Fitting an antibody to a charged surface on 6-carboxy-5,6,7,8-tetrahydropterin synthase

This site on 6-carboxy-5,6,7,8-tetrahydropterin synthase from Eubacteriales mixes acidic, basic and nonpolar residues across helices and loops. Charged groups are already comfortable in water, so a binder that covers them must offer suitable partners while also fitting the nonpolar surface in between. All structures and binding outcomes described here are computed predictions, and none comes from an experiment.

Target sequence: MIDYYKCQYHFNASHSFDGNKEQAHSHTFTMILYIRNYSGRDMDFKRLDRMIEIFLGRYEGMYLNELPCFAGNASIEAIGDYFYEQLKIKLSELNAELMQLDIGDTPLGVYQVCDRILLPTVNEKRSRENLEAILFYKKQMPDQKK

Starting antibody, heavy and light variable domains: VH: DVQLQESGPSLVKPSQTLSLTCSVTGDSMSSGRRSWIRKFPGNRLEYMGYVSSDGSAKYNPSLKSRISITRDTSKNQYYLDLNSVTTEDTATYYCANFEFEYWGQGTLVTVSA VL: DIVLTQSPATLSVTPGNSVSLSCRASQSVKVKLHWYQQKSHESPRLLIKYVEELSSGIPSRFSGSGSGTDFTLSINSVETEDFGMYFCQQSKSSLYTFGGGTKLEIK

In silico complex, binder last:
């Protein structure tokens, strides 16, 4: 069993999927970090929240397509992939592992990114609603039929 | 490597237009803001404004009636025009990239009769 | 406009000692506060972005702190190459402003 913290953050920005600024839409982005603490001590949430506030400061209030890191592509997938790689590095400085990042610009659409596959315990029934998550988790285990 | 270099006249007469060019190498102008900043003799820095990759610009209100910042993506250059200069416009002019990680070397422009 | 007030205007220090430079904003800039060094006859050099993030190649003796309206640049064990002007800059507004600067000089 892997224990982790689920930490939720918000920032406001605009983006367009075709790069046309006149078609840009402003959103409140919701970002959820799934964090494993390696220190053997309680997570220092004050340090974590401060680090995330600083990290998100570059994007807050921006038209994301204008940023060099999103040149040509500020889709939710591009943003999620970039944030995941950057925050893995930042969290390692806190002796923590970023297990997964979820990001959404609407309540109905959430993009998920992770390096590892986490499977339910074998003695529990697997469900079809986990199929998409299982595809992300398959990196660490053989394929299994449901 | 990203490099920025200012070019233009070092001496301009009052009431004329100061025109400078920033040449960019090692970076695409397809994204980001391209800025002009000036430093007055008393070590005061003033942000003059920017042009975005889509050609739109925003200017310091104190300069708005006199300033124009434009770009030419085919030449990888952007430009500063400052109209109706006075001796108070004597300064070192810098171009800088988005987030000001890279600056040009600066060009001193003296406004005098 | 967001006004940034730096203090002191001049700071004299013996190399090896530590110093702190203040930047105070007329309204909250949240974390959109950055620090620059400028030596004589050189272009400004980005030291710290977003309050605390060291720019590439900047020595760890530089650090930043603060939030909202009150910000501090700290230099631990000042070296001779650190003397020069230091400016803060805000990017909360799209019309960026700079502080008036602090001159760091040898005592």
């Amino acid at each position: 069993m892997i224990d982790y913290y689920k930490c939720q953050y918000h920032f406001n920005a605009s983006h367009s999927f075709d790069g046309n600024k006149e078609q840009a839409h402003s959103h409140t982005f919701t970002m959820i970090l799934y964090i494993r603490n390696y220190s053997g001590r309680d997570m220092d949430f004050k340090r974590l929240d401060r680090m995330i506030e600083i990290f998100l400061g570059r994007y807050e209030g921006m038209y994301l397509n204008e940023l060099p890191c999103f040149a040509g592509n500020a889709s939710i997938e591009a943003i999620g992939d970039y944030f995941y790689e950057q925050l893995k590095i930042k969290l390692s400085e806190l002796n923590a592992e970023l297990m997964q990042l979820d990001i959404g610009d609407t309540p109905l659409g959430v993009y998920q990114v992770c390096d590892r596959i986490l499977l339910p315990t074998v003695n529990e029934k697997r469900s079809r609603e986990n199929l998409e998550a299982i595809l992300f988790y398959k990196k660490q285990m053989p394929d299994q039929k449901k | 490597d990203v490099q920025l270099q200012e070019s233009g006249p070092s001496l301009v007469k009052p009431s004329q237009t100061l025109s400078l060019t920033c040449s960019v190498t090692g970076d695409s102008m397809s994204s980001g803001r391209r800025s002009w900043i000036r430093k007055f003799p008393g070590n005061r820095l003033e942000y003059m404004g920017y042009v975005s990759s889509d050609g739109s610009a925003k200017y310091n209100p104190s300069l708005k009636s006199r300033i124009s910042i434009t770009r030419d993506t085919s030449k990888n250059q952007y430009y500063l025009d400052l109209n109706s200069v006075t001796t108070e416009d004597t300064a070192t002019y810098y171009c800088a990239n988005f987030e000001f990680e890279y600056w040009g070397q600066g060009t001193l422009v003296t406004v005098s009769a | 406009d967001i006004v940034l007030t730096q203090s002191p205007a001049t700071l004299s220090v013996t190399p090896g000692n530590s110093v702190s430079l203040s930047c105070r904003a007329s309204q909250s800039v949240k974390v959109k506060l950055h620090w620059y060094q400028q030596k004589s006859h050189e272009s400004p050099r980005l030291l710290i972005k977003y309050v605390e993030e060291l720019s590439s190649g900047i020595p760890s003796r530089f650090s930043g702190s603060g939030s909202g309206t009150d910000f501090t640049l700290s230099i631990n064990s000042v070296e001779t190459e650190d003397f020069g002007m230091y400016f803060c800059q805000q990017s909360k507004s799209s019309l960026y402003t700079f502080g008036g600067g602090t001159k760091l000089e040898i005592k």

Residues are numbered sequentially along each chain, without a standard antibody scheme. Antibody residues are labelled heavy or light. Each variant is made from the running best, initially the starting antibody, and compared with it.

Does heavy S31Y/S52R do anything to binding at all?

Result: Yes, it is predicted to strengthen it. In CDR-H1, heavy Ser31 rests against target Ala71, and the larger tyrosine reaches Gly72 as well. In CDR-H2, heavy Ser52 hydrogen-bonds to target Glu66, whereas arginine forms a salt bridge with it and lies against target Lys21, despite their like charges. Light Glu53 loses its salt bridge to target Lys90. Broader contact and the new charge pair plausibly outweigh these costs, though neither mutation can be credited alone. Both are carried forward.

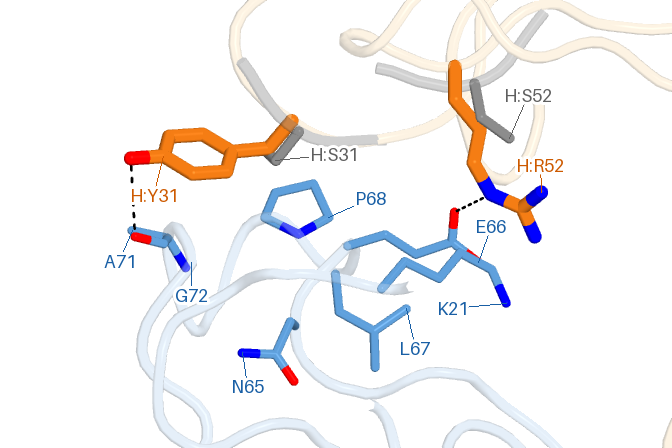
Heavy S31Y/S52R near target Lys21, Glu66, Ala71 and Gly72, with old side chains gray, new ones orange and target residues blue. Throughout, dashed lines are the polar contacts of just the one model drawn; the text follows the consensus of the predictions, so the two can differ.

For binding to the target, is the heavy R52S/F98M variant an upgrade or a downgrade?

Result: Neither; the prediction is a sideways move. Heavy position 52 returns to a hydrogen bond with target Glu66, shedding both the salt bridge and the close approach to Lys21. In CDR-H3, heavy Phe98 covers target Met62, Leu67 and Pro68, while methionine meets Glu66 and Leu67. The two mutations may each matter little, or they may cancel. Neither is kept.

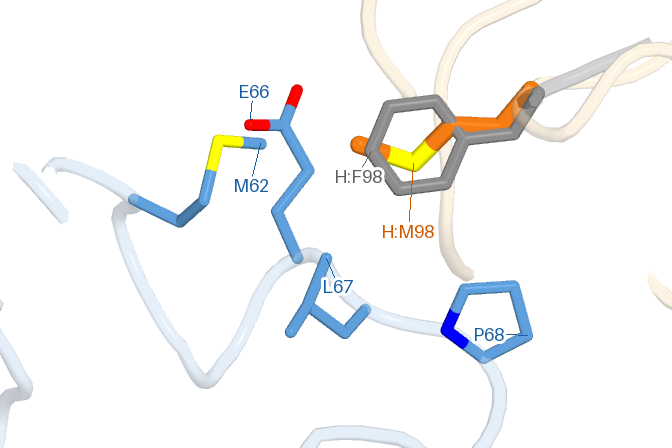
Heavy F98M beside target Met62, Glu66, Leu67 and Pro68.

Can the light V51A/E53Q variant out-bind the running best?

Result: No, it is predicted to fall short. In CDR-L2, light Val51 sits against target Ile54, but the smaller alanine only grazes Ile54 and Arg50. Light Glu53 has marginal contact with target Arg58 and Lys90, and its neutral replacement settles against Ile54. That new contact may fail to repay the loss of valine's nonpolar fit, or of a negative charge near two basic residues. The running best stands.

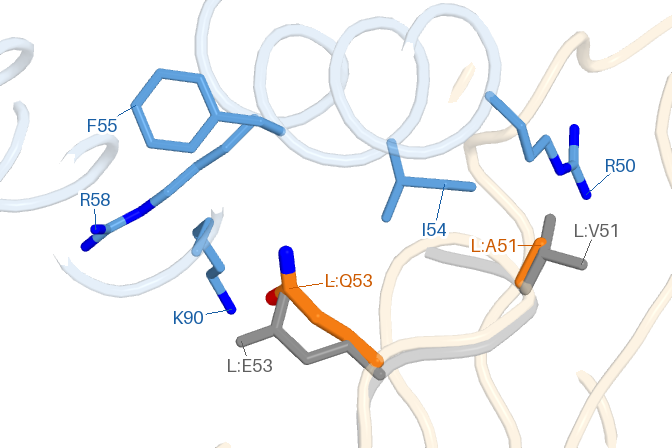
Light V51A/E53Q with target Arg50, Ile54, Arg58 and Lys90.

If the binder carried heavy F98I/light L54R, would its binding to the target get stronger?

Result: Yes, it is expected to get stronger. At heavy position 98, isoleucine keeps phenylalanine's contact with target Pro68 and exchanges Met62 and Leu67 for Glu66. A compact, branched side chain may suit this spot. Light position 54, in CDR-L2, has no consistent target contact as leucine or arginine, although an indirect contribution remains possible. Both mutations join the running best.

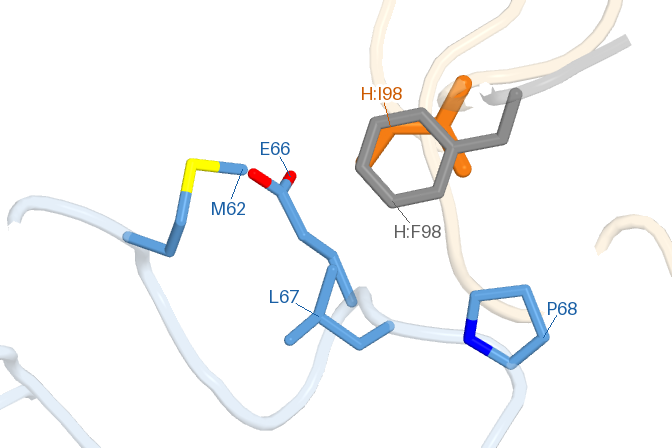
Heavy F98I beside target Met62, Glu66, Leu67 and Pro68.

Could heavy Y31L/E99D weaken the interaction with the target?

Result: Yes, the predicted weakening is large. Heavy Leu31 touches target Ala71 as the tyrosine does, and heavy Asp99 in CDR-H3 retains glutamate's salt bridge to target Arg58, so these contacts do not explain the drop. One clue is that light Lys49 now lies near target Arg58. The shorter acid may shift the interface enough to bring these positive charges together. Both mutations are dropped.

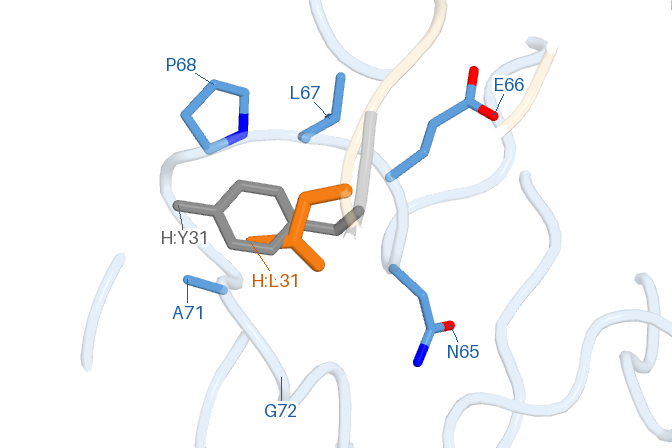
Heavy Y31L near target Glu66, Pro68, Ala71 and Gly72.

Does heavy R33S/D54S have any effect on binding?

Result: Yes, it sharply weakens predicted binding. In the running best, heavy Arg33 of CDR-H1 lies against target Glu66 and pairs with its charge, while heavy Asp54 of CDR-H2 only brushes target Lys21. The variant cannot be placed reliably on the target, so its contacts are unknown. Losing the long, basic side chain seems the likelier cause, but the aspartate may matter too. The running best is unchanged.

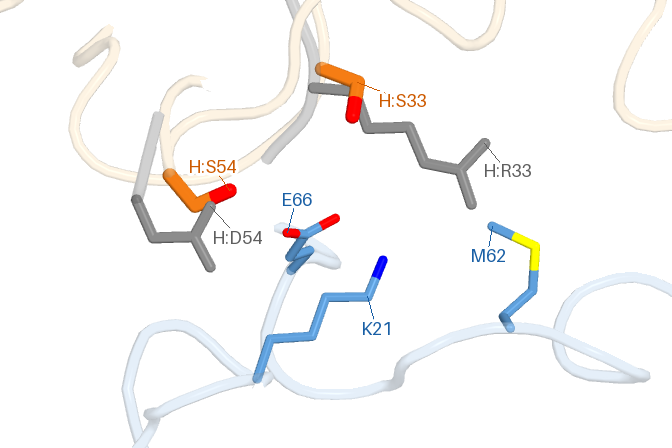
Heavy R33S/D54S with target Lys21, Met62 and Glu66.

Is the heavy D54L/light Y50R variant an upgrade or a downgrade for binding?

Result: A steep downgrade in the prediction. Light Tyr50, in CDR-L2, lies over target Gly57 and Arg58. Arginine would replace that flat ring with a positive charge beside another arginine, and heavy Leu54 would remove an acid near target Lys21. Either could hurt, but no dependable bound structure emerges to show how. Neither mutation is kept.

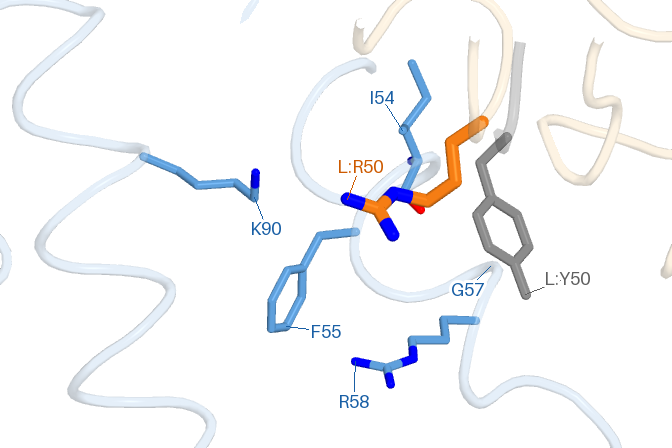
Light Y50R, overlaid on the earlier design's pose, near target Ile54, Gly57 and Arg58.

Can the light K32R/Y50F variant out-bind the running best?

Result: No, the computed outcome is a tie. In CDR-L1, light Lys32 hydrogen-bonds to the backbone of target Gly57 and Glu60. Arginine bonds to the backbone of Gly57 and Arg58 instead, and leans on target Met62 in place of Glu60. Light Phe50 preserves the tyrosine's contacts, and light Val31 gains one with target Gly57. This suggests that the ring at light position 50 matters more than its hydroxyl. The running best stays.

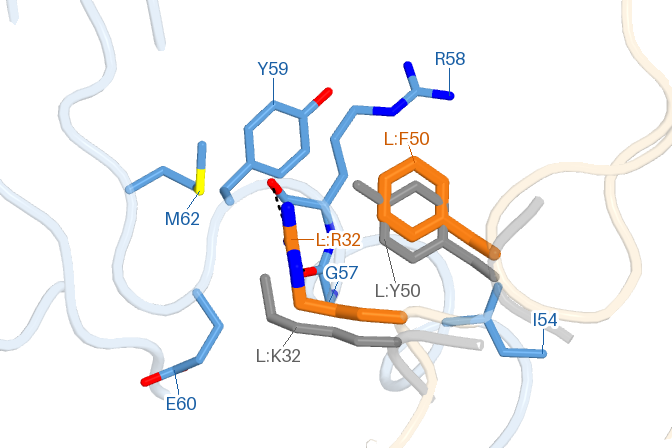
Light K32R/Y50F with target Gly57, Arg58, Glu60 and Met62.

If the binder carried heavy D54K/E99Q, would it bind more strongly?

Result: No, modelled binding would weaken greatly instead. Heavy Gln99 is about the size of glutamate but uncharged, and it loses the salt bridge to target Arg58 without finding another lasting contact. Light Glu53 pairs with Arg58 instead, which does not rescue the variant. Heavy position 54 moves from a faint contact with target Lys21 to one with Gly19. The lost salt bridge is a plausible cause, though the charge reversal may contribute. Both mutations are discarded.

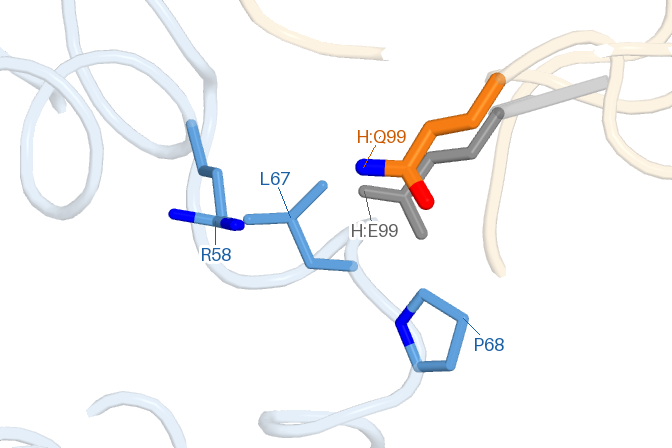
Heavy E99Q beside target Arg58, Leu67 and Pro68.

Could heavy R52F/light E52F weaken the interaction?

Result: Yes, it is predicted to weaken it severely. Heavy Arg52 forms a salt bridge with target Glu66, which phenylalanine cannot do, and light Glu52 in CDR-L2 rests on target Ile54. The variant's placement is too uncertain to reveal new contacts. Since an earlier variant with heavy Ser52 ties, losing the arginine may be only part of the problem, and bulky nonpolar rings may fit poorly in these charged surroundings. The running best stands.

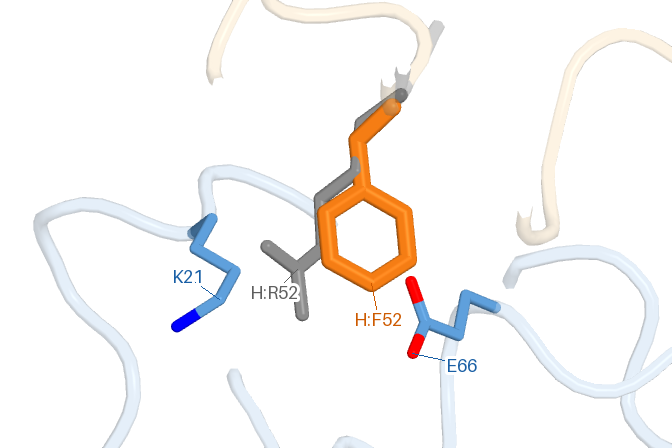
Heavy R52F, overlaid on the earlier design's pose, near target Lys21 and Glu66.

Does heavy G32N/R33F change binding at all?

Result: Yes, computed binding becomes far weaker. Heavy Gly32, in CDR-H1, hardly reaches target Glu66, while heavy Arg33 offers it both surface contact and an opposite charge. No trustworthy bound arrangement is found for the variant. Phenylalanine is probably a poor partner for that acid, and the asparagine's effect cannot be separated out. Neither is carried forward.

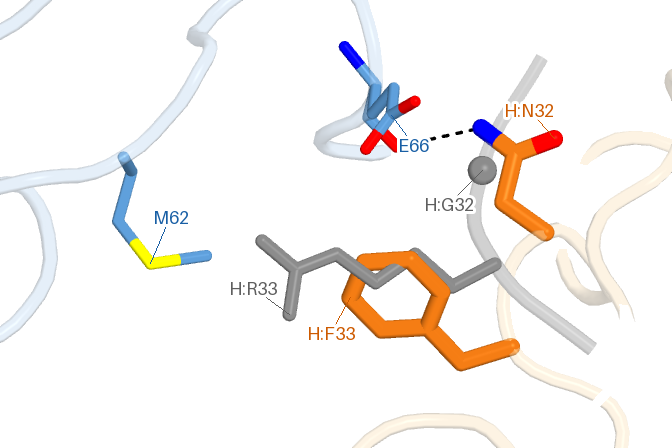
Heavy G32N/R33F with target Met62 and Glu66.

For binding to the target, is heavy Y31G/R33N an upgrade or a downgrade?

Result: A large predicted downgrade. Heavy Gly31 loses the tyrosine's contact with target Ala71, and heavy Asn33 only skims Glu66, with no salt bridge. Heavy Ile98 also comes away from target Glu66 and Pro68, and heavy Arg52 no longer rests on Lys21. New contacts join heavy Phe100 to target Pro68, light Val31 to Gly57 and light Glu53 to Arg58. Shrinking both side chains appears to shift the interface into a poorer fit. The running best is retained.

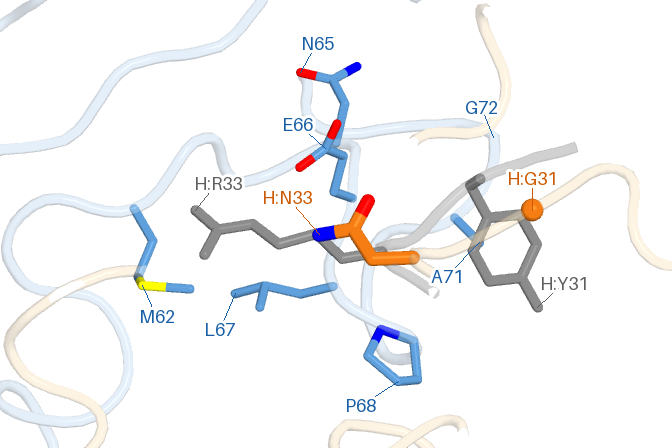
Heavy Y31G/R33N near target Glu66, Pro68, Ala71 and Gly72.

Can the heavy G32T/F100L variant out-bind the running best?

Result: Yes, the prediction is that it can. Where glycine scarcely meets target Glu66, heavy Thr32 fits against it and hydrogen-bonds to its backbone. Heavy position 100, in CDR-H3, has no regular target contact before or after. Light Val51 gains contact with target Ile54, while heavy Arg33 loses its salt bridge to Glu66 but stays against it. Threonine offers the more direct explanation, though it is not tested alone. Both mutations are carried forward.

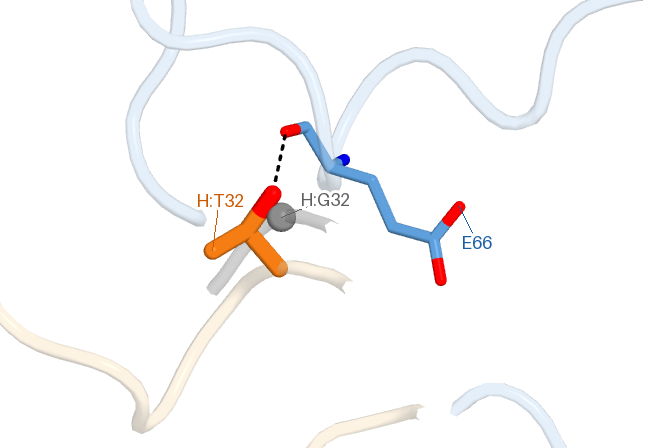
Heavy G32T beside target Glu66.

If the binder carried heavy T32Y/light V31W, would its binding get stronger?

Result: No, it is expected to weaken drastically. Heavy Thr32 bonds to the backbone of target Glu66, and light Val31 in CDR-L1 fits against target Glu53 and Ile54. Large aromatic side chains may crowd these close contacts, although the variant yields no reliable complex in which to check this. Neither mutation is kept.

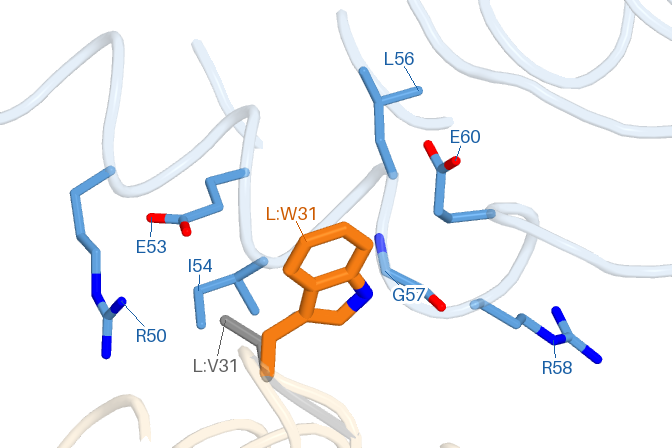
Light V31W, overlaid on the earlier design's pose, near target Glu53, Ile54 and Gly57.

The best design overall carries heavy S31Y/G32T/S52R/F98I/F100L and light L54R. It is predicted to bind far better than the starting antibody, and its interface is modelled with confidence.

Final sequences: VH: DVQLQESGPSLVKPSQTLSLTCSVTGDSMSYTRRSWIRKFPGNRLEYMGYVRSDGSAKYNPSLKSRISITRDTSKNQYYLDLNSVTTEDTATYYCANIELEYWGQGTLVTVSA VL: DIVLTQSPATLSVTPGNSVSLSCRASQSVKVKLHWYQQKSHESPRLLIKYVEERSSGIPSRFSGSGSGTDFTLSINSVETEDFGMYFCQQSKSSLYTFGGGTKLEIK

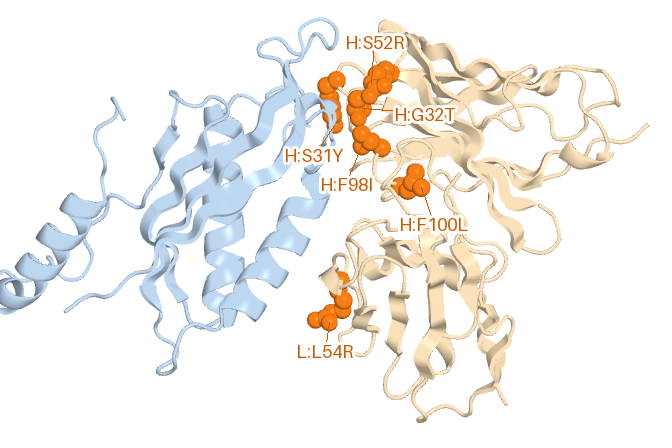
The whole final complex, with the target pale blue, the binder pale orange and side chains that differ from the start as orange spheres.

The predictions favor a heavy chain that surrounds target Glu66 and covers the neighbouring loop. Heavy Tyr31 spreads over target Glu66, Pro68, Ala71 and Gly72, heavy Thr32 supplies a small hydrogen-bonding side chain, and heavy Ile98 adds branched nonpolar contact. Heavy Arg52 pairs with the charge of Glu66, although a variant with serine there ties. Every variant replacing heavy Arg33 fares far worse, yet the final design lacks its salt bridge, so its reach and packing may also count.

Around target Arg58, the predictions favor glutamate at heavy position 99, an aromatic ring at light position 50, and a long, basic hydrogen-bond donor at light position 32. Compact light Val31 and Val51 suit target Ile54, while light Glu52 and the backbone of light Gly66 engage target Arg50.

They disfavor shortening or neutralizing heavy Glu99, placing positive charge beside target Arg58, and putting large rings at heavy positions 32, 33 and 52 or light positions 31 and 52. Heavy Asp54 is also safer left alone, since every variant that replaces it does much worse. All these mutations come in pairs, so each preference at a single position remains an inference.